Student: The target is a helicase, with this sequence: MKFRFLLWAMGLLMAKASRNNPAFQQQLQDKDLVFQMQTLDGKVARHFIVSGQRISSKGGLHPQPAFAIAFKDAAYGFATLQAGNKQLAFMQGIQDKSIQIKGNPALVIWFQGLMKYLKPKKKA

The starting minibinder is: HKFSDKEIVKLVKKIIKLIRKLIKSGNKEEKFMFSILKKVLEYLVENKKDLTRENFEMALRLLEDIKKKNPTPILQKAIDILKEIIKNV

Computed backbone of the complex, before any changes:
Amino acid sequence: MKFRFLLWAMGLLMAKASRNNPAFQQQLQDKDLVFQMQTLDGKVARHFIVSGQRISSKGGLHPQPAFAIAFKDAAYGFATLQAGNKQLAFMQGIQDKSIQIKGNPALVIWFQGLMKYLKPKKKA
Amino acid sequence: HKFSDKEIVKLVKKIIKLIRKLIKSGNKEEKFMFSILKKVLEYLVENKKDLTRENFEMALRLLEDIKKKNPTPILQKAIDILKEIIKNV
């Protein structure tokens, strides 16, 4: 449940940033692609549609994403996205194959740049 | 029993107030999840096209999952309001 929730929230918050945040919009310039985040078995999946400096998302698998980030299971995906140092968590997961990249791996670096816009700004 | 967008937004704002209290009293993981949920609910208040049963059901599933481990009256009140929205969206 937690991983599915994070993917859902990511889709809505990226859609908001794509309309309201000029720095985020700049990261989408000249991108026309679909990317995907999923578990290896595909039971939890969400794909993100990037076009016209906008992002939207939909639950489930897309037939041909430009790249996909596949986590060995939902618990691992949640832990990676919750990590304080997400860059380190992704690097370690890719190295030990707990995270597998399908498609163009250069786009993963671009994707990591987007994730900074999803951090909670308020601390309780 | 359909609610108008204005009625739904009013109820979502009540849930946001309850979520603020849950952020204050929650453990580290709960603060993370509730903070993200609060941002999403604020987005829904501003984007009425996304006041959908699917989105409210995802929020409800999260709250029910948290309740299994840490039931509180504030959390139950947020769940009850969200169920009323889903029934009438």
């Amino acid at each position: 449940m937690k991983f599915r929730f994070l993917l859902w929230a990511m889709g809505l918050l990226m859609a908001k940033a794509s309309r309201n945040n000029p720095a985020f919009q700049q990261q989408l310039q000249d991108k026309d692609l679909v990317f995907q985040m999923q578990t290896l078995d595909g039971k939890v999946a969400r794909h993100f549609i990037v076009s016209g400096q906008r992002i939207s998302s939909k639950g489930g698998l897309h037939p041909q994403p430009a790249f996909a980030i596949a986590f060995k299971d939902a618990a691992y995906g949640f832990a990676t996205l919750q990590a304080g140092n997400k860059q380190l968590a992704f690097m370690q997961g890719i190295q030990d194959k707990s995270i597998q990249i399908k498609g163009n791996p250069a786009l993963v670096i671009w994707f990591q740049g987007l994730m900074k816009y999803l951090k909670p700004k308020k601390k309780a | 029993h359909k609610f108008s967008d204005k009625e739904i937004v009013k109820l979502v704002k009540k849930i946001i107030k309850l979520i603020r209290k849950l952020i204050k009293s929650g453990n580290k993981e709960e603060k993370f999840m509730f903070s993200i949920l609060k941002k999403v609910l604020e987005y829904l208040v501003e984007n009425k096209k996304d006041l959908t049963r699917e989105n409210f059901e995802m929020a409800l599933r999260l709250l029910e999952d948290i309740k299994k481990k840490n039931p509180t009256p504030i959390l139950q009140k947020a769940i009850d309001i969200l169920k009323e929205i889903i029934k009438n969206v």

Tutor: Every structure and binding outcome here comes from prediction rather than measurement.

Student: What would you expect F32Y/I36V/V40G to do to binding?

Tutor: Probably little, so the starting design remains the parent sequence, the one to beat. In the binder's second helix, Tyr32 keeps phenylalanine's contacts with target Leu6, Phe78 and Gln82, while Val36 holds target Phe5 and adds Leu6. Gly40 gives up valine's packing against target Trp8, Ala9 and Leu13. Gains and losses may cancel.

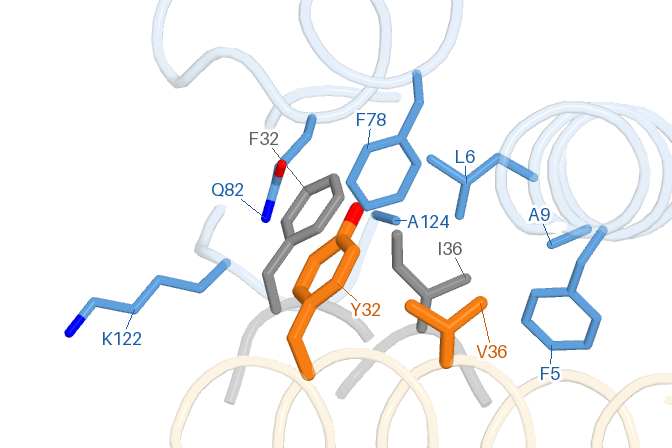
F32Y and I36V near target Phe5, Leu6, Phe78 and Gln82, with old side chains gray, new ones orange and target residues blue. These views use one predicted model apiece and draw its polar contacts as dashes; some don't hold up in repeat predictions, and the text doesn't count them.

Student: Is F32D/L37V/L62M better, worse or the same as the parent sequence?

Tutor: Far worse, by prediction. Binder Phe32 normally lies against target Leu6, Phe78 and Gln82, and binder Leu37 and Leu62 against target Phe5. The variant cannot be placed reliably. A charge on that greasy surface is a plausible cause, but the three mutations cannot be separated.

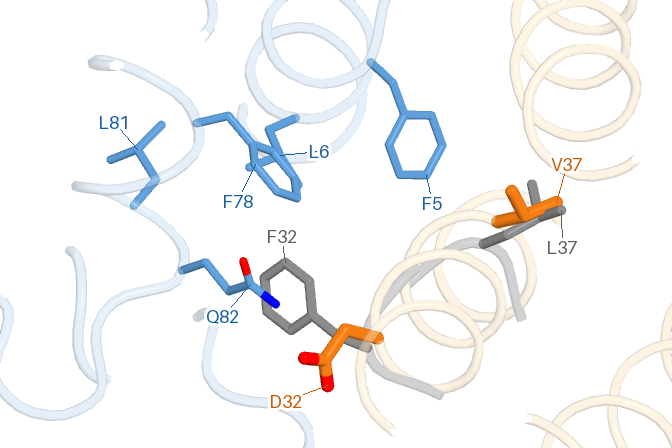
F32D and L37V laid onto the earlier design's pose, near target Phe5, Leu6 and Phe78.

Student: Does A59K impair binding?

Tutor: Yes, predicted binding is severely impaired. Ala59, in the binder's third helix, only grazes target Trp8, and with lysine no dependable bound arrangement emerges. There may be no room for a long, charged side chain.

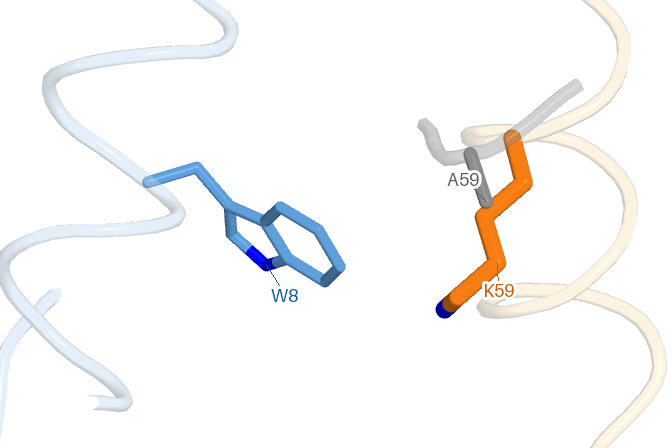
A59K beside target Trp8.

Student: What should M33D/K38R/L62E do to binding strength?

Tutor: Probably weaken it. Binder Asp33 and Glu62 both form salt bridges with target Lys2, but position 33 loses target Phe78, and the binder's Glu29 and Phe32 also lose some packing. Position 38 has no lasting contact either way. The new charge pairs seem a poor trade for hydrophobic contact.

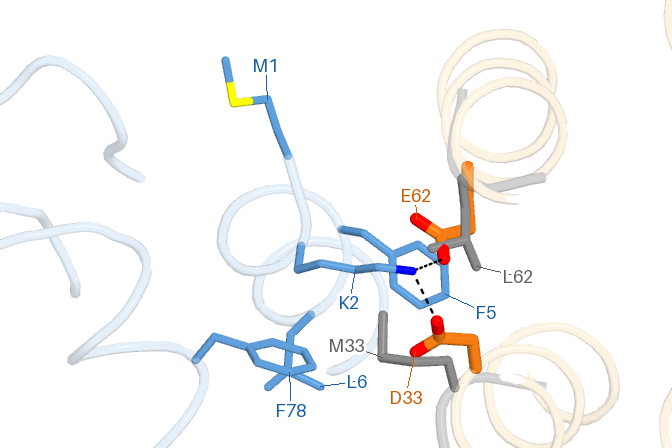
M33D and L62E near target Lys2, Phe5 and Phe78.

Student: How does L37A compare with the parent sequence?

Tutor: It is predicted to be much worse. Leu37, in the binder's second helix, presses against target Phe5, which alanine hardly reaches. That aromatic ring appears to need a sizeable nonpolar partner here.

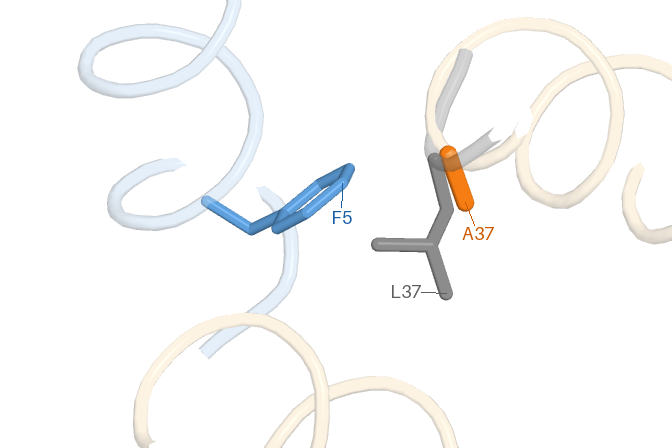
L37A beside target Phe5.

Student: Does L62I impair binding?

Tutor: No, it improves predicted binding, and this design becomes the parent sequence. In the binder's third helix, leucine meets only target Phe5, whereas isoleucine also reaches Met1 and Lys2. Isoleucine is the same size but branches nearer the backbone, so the gain probably comes from shape.

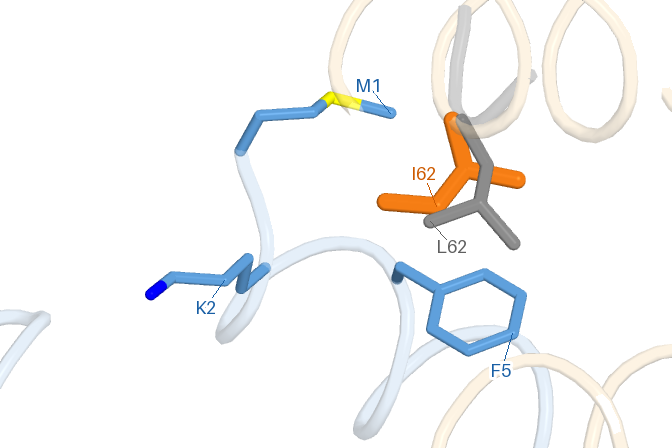
L62I with target Met1, Lys2 and Phe5.

Student: What would you expect from A59E?

Tutor: Probably much weaker binding. Binder Glu59 makes fuller contact with target Trp8 than alanine does, but crowding a charged group against the ring may cost it water without offering a partner. Like the lysine result, this suggests a site intolerant of length or charge.

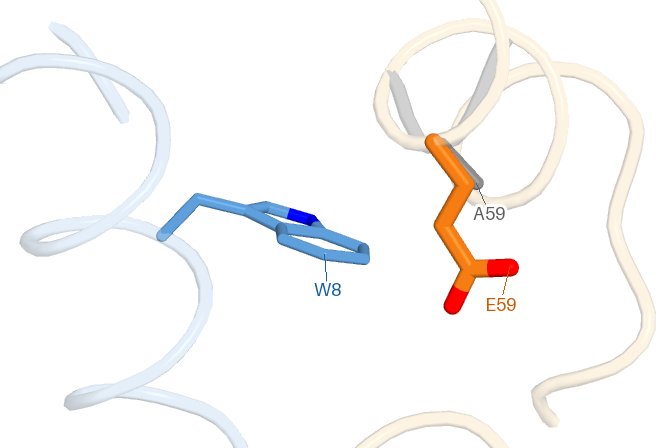
A59E beside target Trp8.

Student: Is K28Y better, worse or the same?

Tutor: Far worse, as modelled. At this position in the binder's second helix, lysine and tyrosine both just brush target Gln82. Binder Glu29 loses its contact with target Phe78, but the contacts do not explain so large a drop.

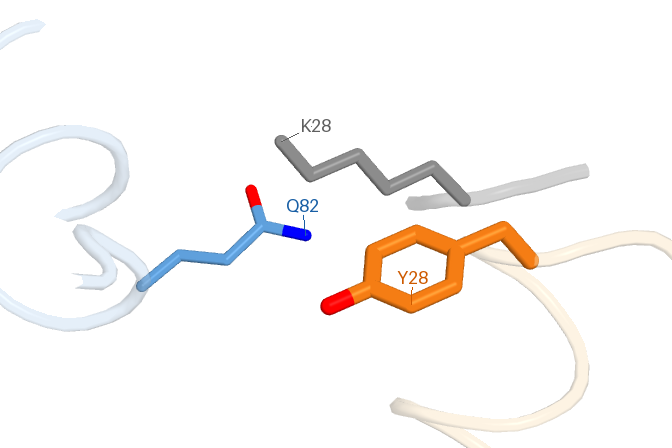
K28Y beside target Gln82.

Student: Does K49E harm binding?

Tutor: No, predicted binding stays about level, and the mutation is not kept. Lys49, in a binder loop, sits near the similarly charged target Arg19, and glutamate turns that into a salt bridge. Water may screen this pair enough that it matters little.

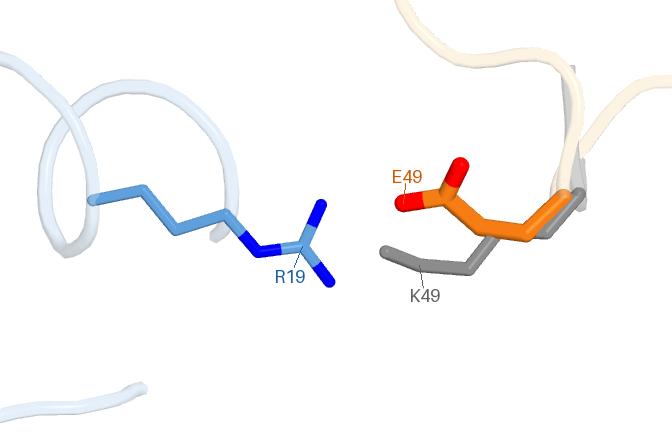
K49E beside target Arg19.

Student: What is L37E likely to do?

Tutor: Probably weaken binding greatly. Binder Glu37 scarcely meets target Phe5, where leucine fits closely. Alanine and glutamate both give up this packing and both fare badly, which points to the hydrophobic contact itself.

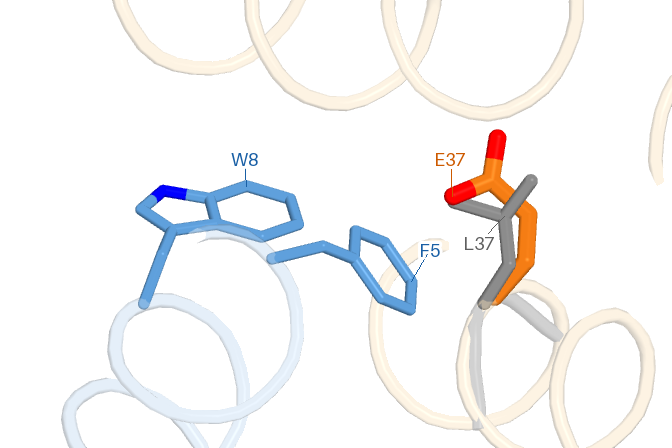
L37E near target Phe5 and Trp8.

Student: Is R61A better, worse or the same as the parent sequence?

Tutor: Better, by prediction, and it is carried forward with L62I. In the binder's third helix, both arginine and alanine rest against target Met1, so packing does not explain the gain. Arg61 lies near target Arg4 in the starting design, which makes relief of charge repulsion a possibility.

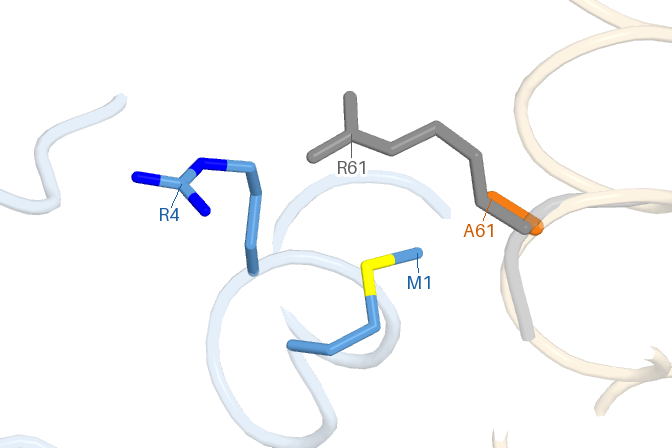
R61A near target Met1 and Arg4.

Student: Does M33L/D50T/K67A impair binding?

Tutor: No, computed binding improves, and all three join the parent sequence. Binder Leu33 keeps methionine's contacts with target Lys2 and Phe78 and adds Phe5, which binder Met58 now also meets. Positions 50 and 67 make no lasting target contact before or after. Elsewhere, binder Lys39 loses target Leu13, and binder Lys49 is no longer close to target Arg19. Better enclosure of Phe5 is a reasonable explanation, but no mutation is tested alone.

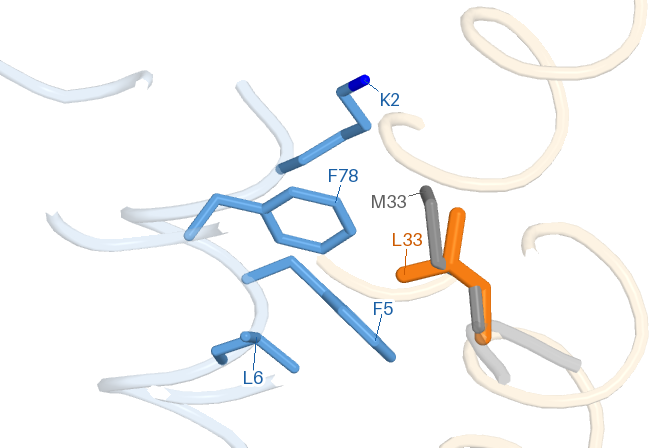
M33L among target Lys2, Phe5, Leu6 and Phe78.

Student: What would you expect I36T to do?

Tutor: Probably little, so the parent sequence stands. Threonine lies against target Phe5 as binder Ile36 does. Both branch near the backbone, and that shared shape may be enough despite the added hydroxyl.

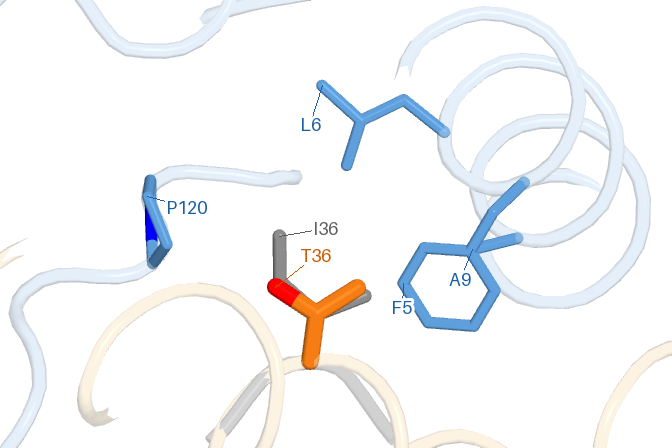
I36T near target Phe5, Leu6 and Ala9.

Student: How does F32Y alone compare?

Tutor: About the same in the prediction, and it is not kept. Binder Tyr32 preserves the packing against target Leu6, Phe78 and Gln82 and adds a hydrogen bond to the backbone of target Leu81. That bond may merely replace one with water.

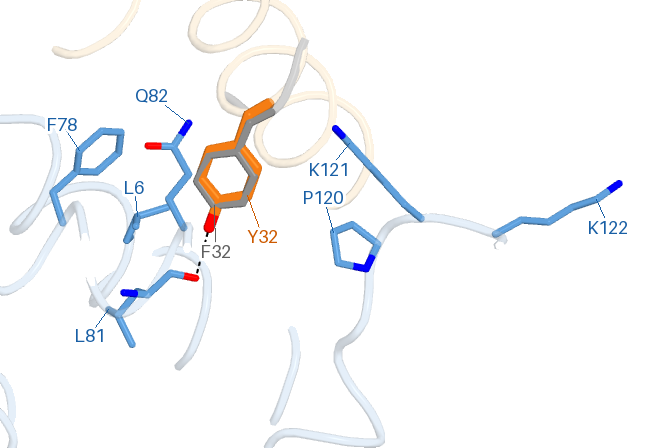
F32Y with target Leu6, Phe78, Leu81 and Gln82.

Student: Does S35N/L44V/K69R weaken binding?

Tutor: No, predicted binding is left intact, and the parent sequence is unchanged. Binder position 35 has no stable target contact either way, Val44 loses leucine's faint touch on target Leu12, and Arg69 brings a positive charge near target Lys2. These changes seem too peripheral to matter much.

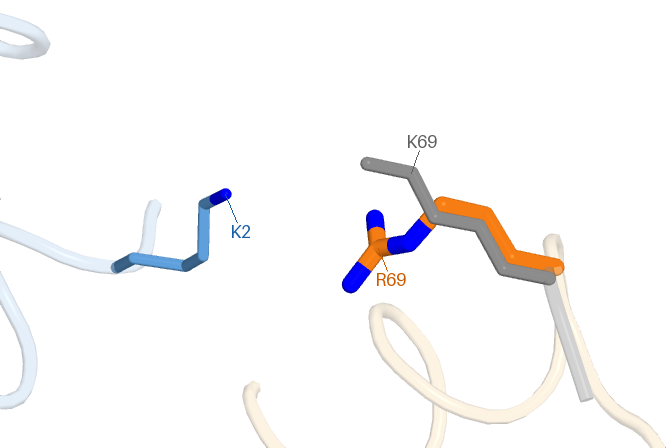
K69R beside target Lys2.

Student: What should E7Q do, if anything?

Tutor: Probably nothing, and it is not carried forward. Position 7 is in the binder's first helix, where neither glutamate nor glutamine engages the target.

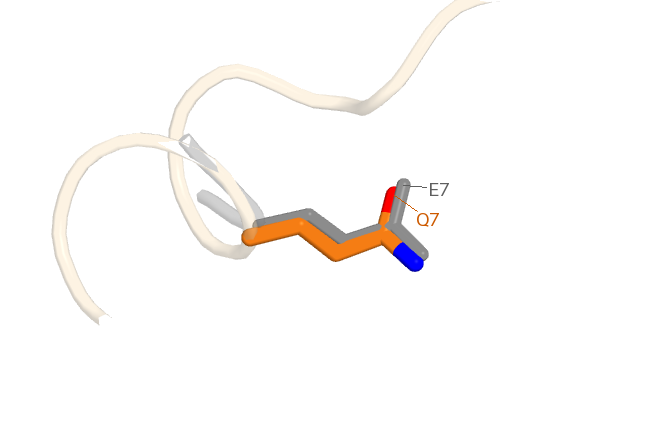
E7Q, with no target residue close enough to be drawn.

Student: Is A59S better, worse or the same?

Tutor: Predicted to be about the same, so binder Ala59 stays. Serine, like alanine, only skims target Trp8. Set beside lysine and glutamate, this suggests that mild polarity is acceptable if the side chain is small and uncharged.

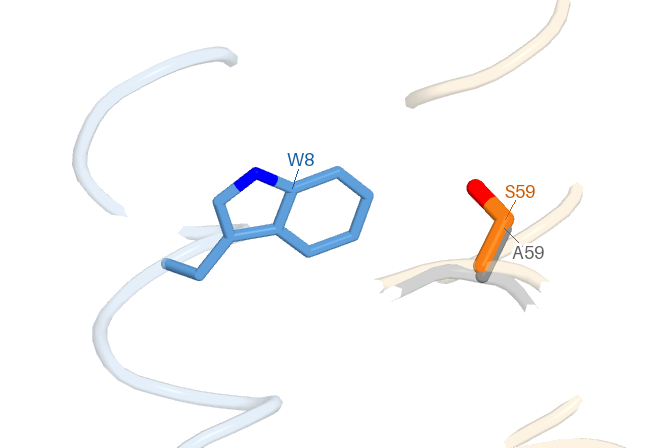
A59S beside target Trp8.

Student: Does K28G/L33F/E46K impair binding?

Tutor: Yes, predicted binding is impaired. Binder Phe33 retains leucine's contacts with target Lys2, Phe5 and Phe78, but binder Glu29 loses Phe78 and binder Ile62 loses Lys2. Gly28 and Lys46 also give up light contacts with target Gln82 and Lys16, respectively. The larger ring may displace its neighbours, or glycine may loosen the helix; this design cannot tell us which.

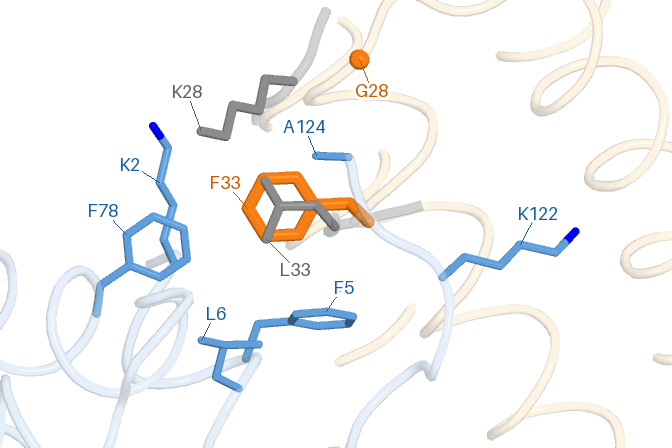
L33F and K28G near target Lys2, Phe5, Leu6 and Phe78.

Student: What would you expect M58H to do?

Tutor: Probably little, and it is not kept. Met58, in the binder's third helix, spans target Met1, Arg4, Phe5 and Trp8. Histidine keeps only Trp8, and binder Ala61 loses target Met1. The lost contacts apparently contribute little.

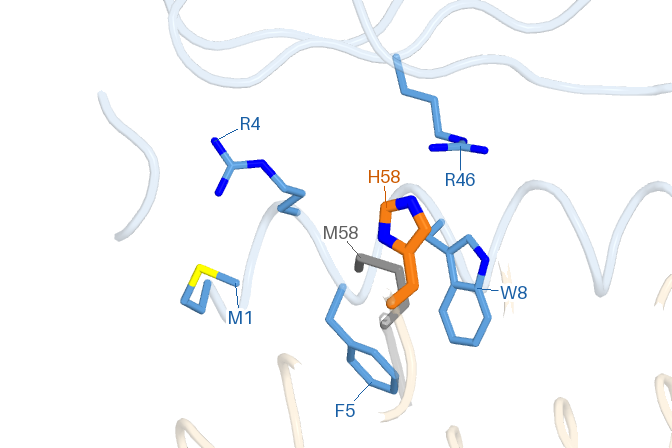
M58H near target Met1, Arg4, Phe5 and Trp8.

Student: Which design is best overall?

Tutor: The one carrying M33L/D50T/R61A/L62I/K67A. It is predicted to bind far better than the starting design, with a confidently modelled interface. Its sequence is: HKFSDKEIVKLVKKIIKLIRKLIKSGNKEEKFLFSILKKVLEYLVENKKTLTRENFEMALAILEDIAKKNPTPILQKAIDILKEIIKNV

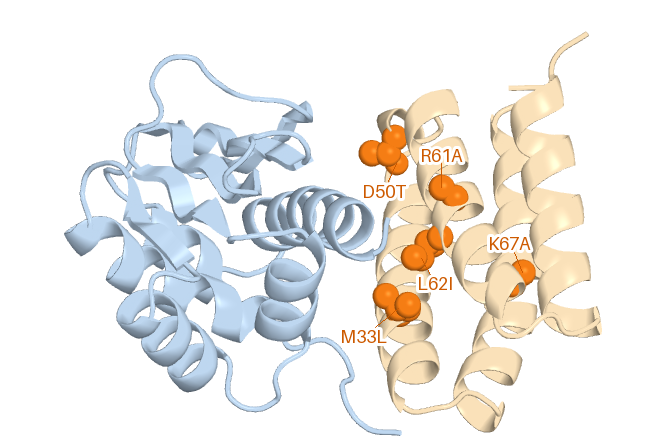
The whole final complex, with the target pale blue, the binder pale orange and side chains that differ from the start as orange spheres.

Student: What does this target want from a binder?

Tutor: The predictions favor a hydrophobic face on the binder's second and third helices, fitted around target Phe5 and extending to Trp8 and Phe78. Binder Leu37 and Ile62 have the clearest support, while Leu33 is favored as part of a combination. Binder position 32 accepts phenylalanine or tyrosine against target Leu6, Phe78 and Gln82. Position 59, beside target Trp8, should be small and uncharged, and alanine is preferred to arginine at 61. Positions 36 and 58 allow some variation.

Binder Val40 and Tyr43 continue the interface toward target Leu12 and Lys16, binder Asn55 hydrogen-bonds to target Trp8, and binder Glu29 pairs with target Lys2, though none is tested alone.

The predictions argue against alanine or glutamate at 37, long charged residues at 59, tyrosine at 28, and trading nonpolar packing for salt bridges. An extra salt bridge or hydrogen bond alone brings no clear predicted gain in these designs, so close hydrophobic fit comes first.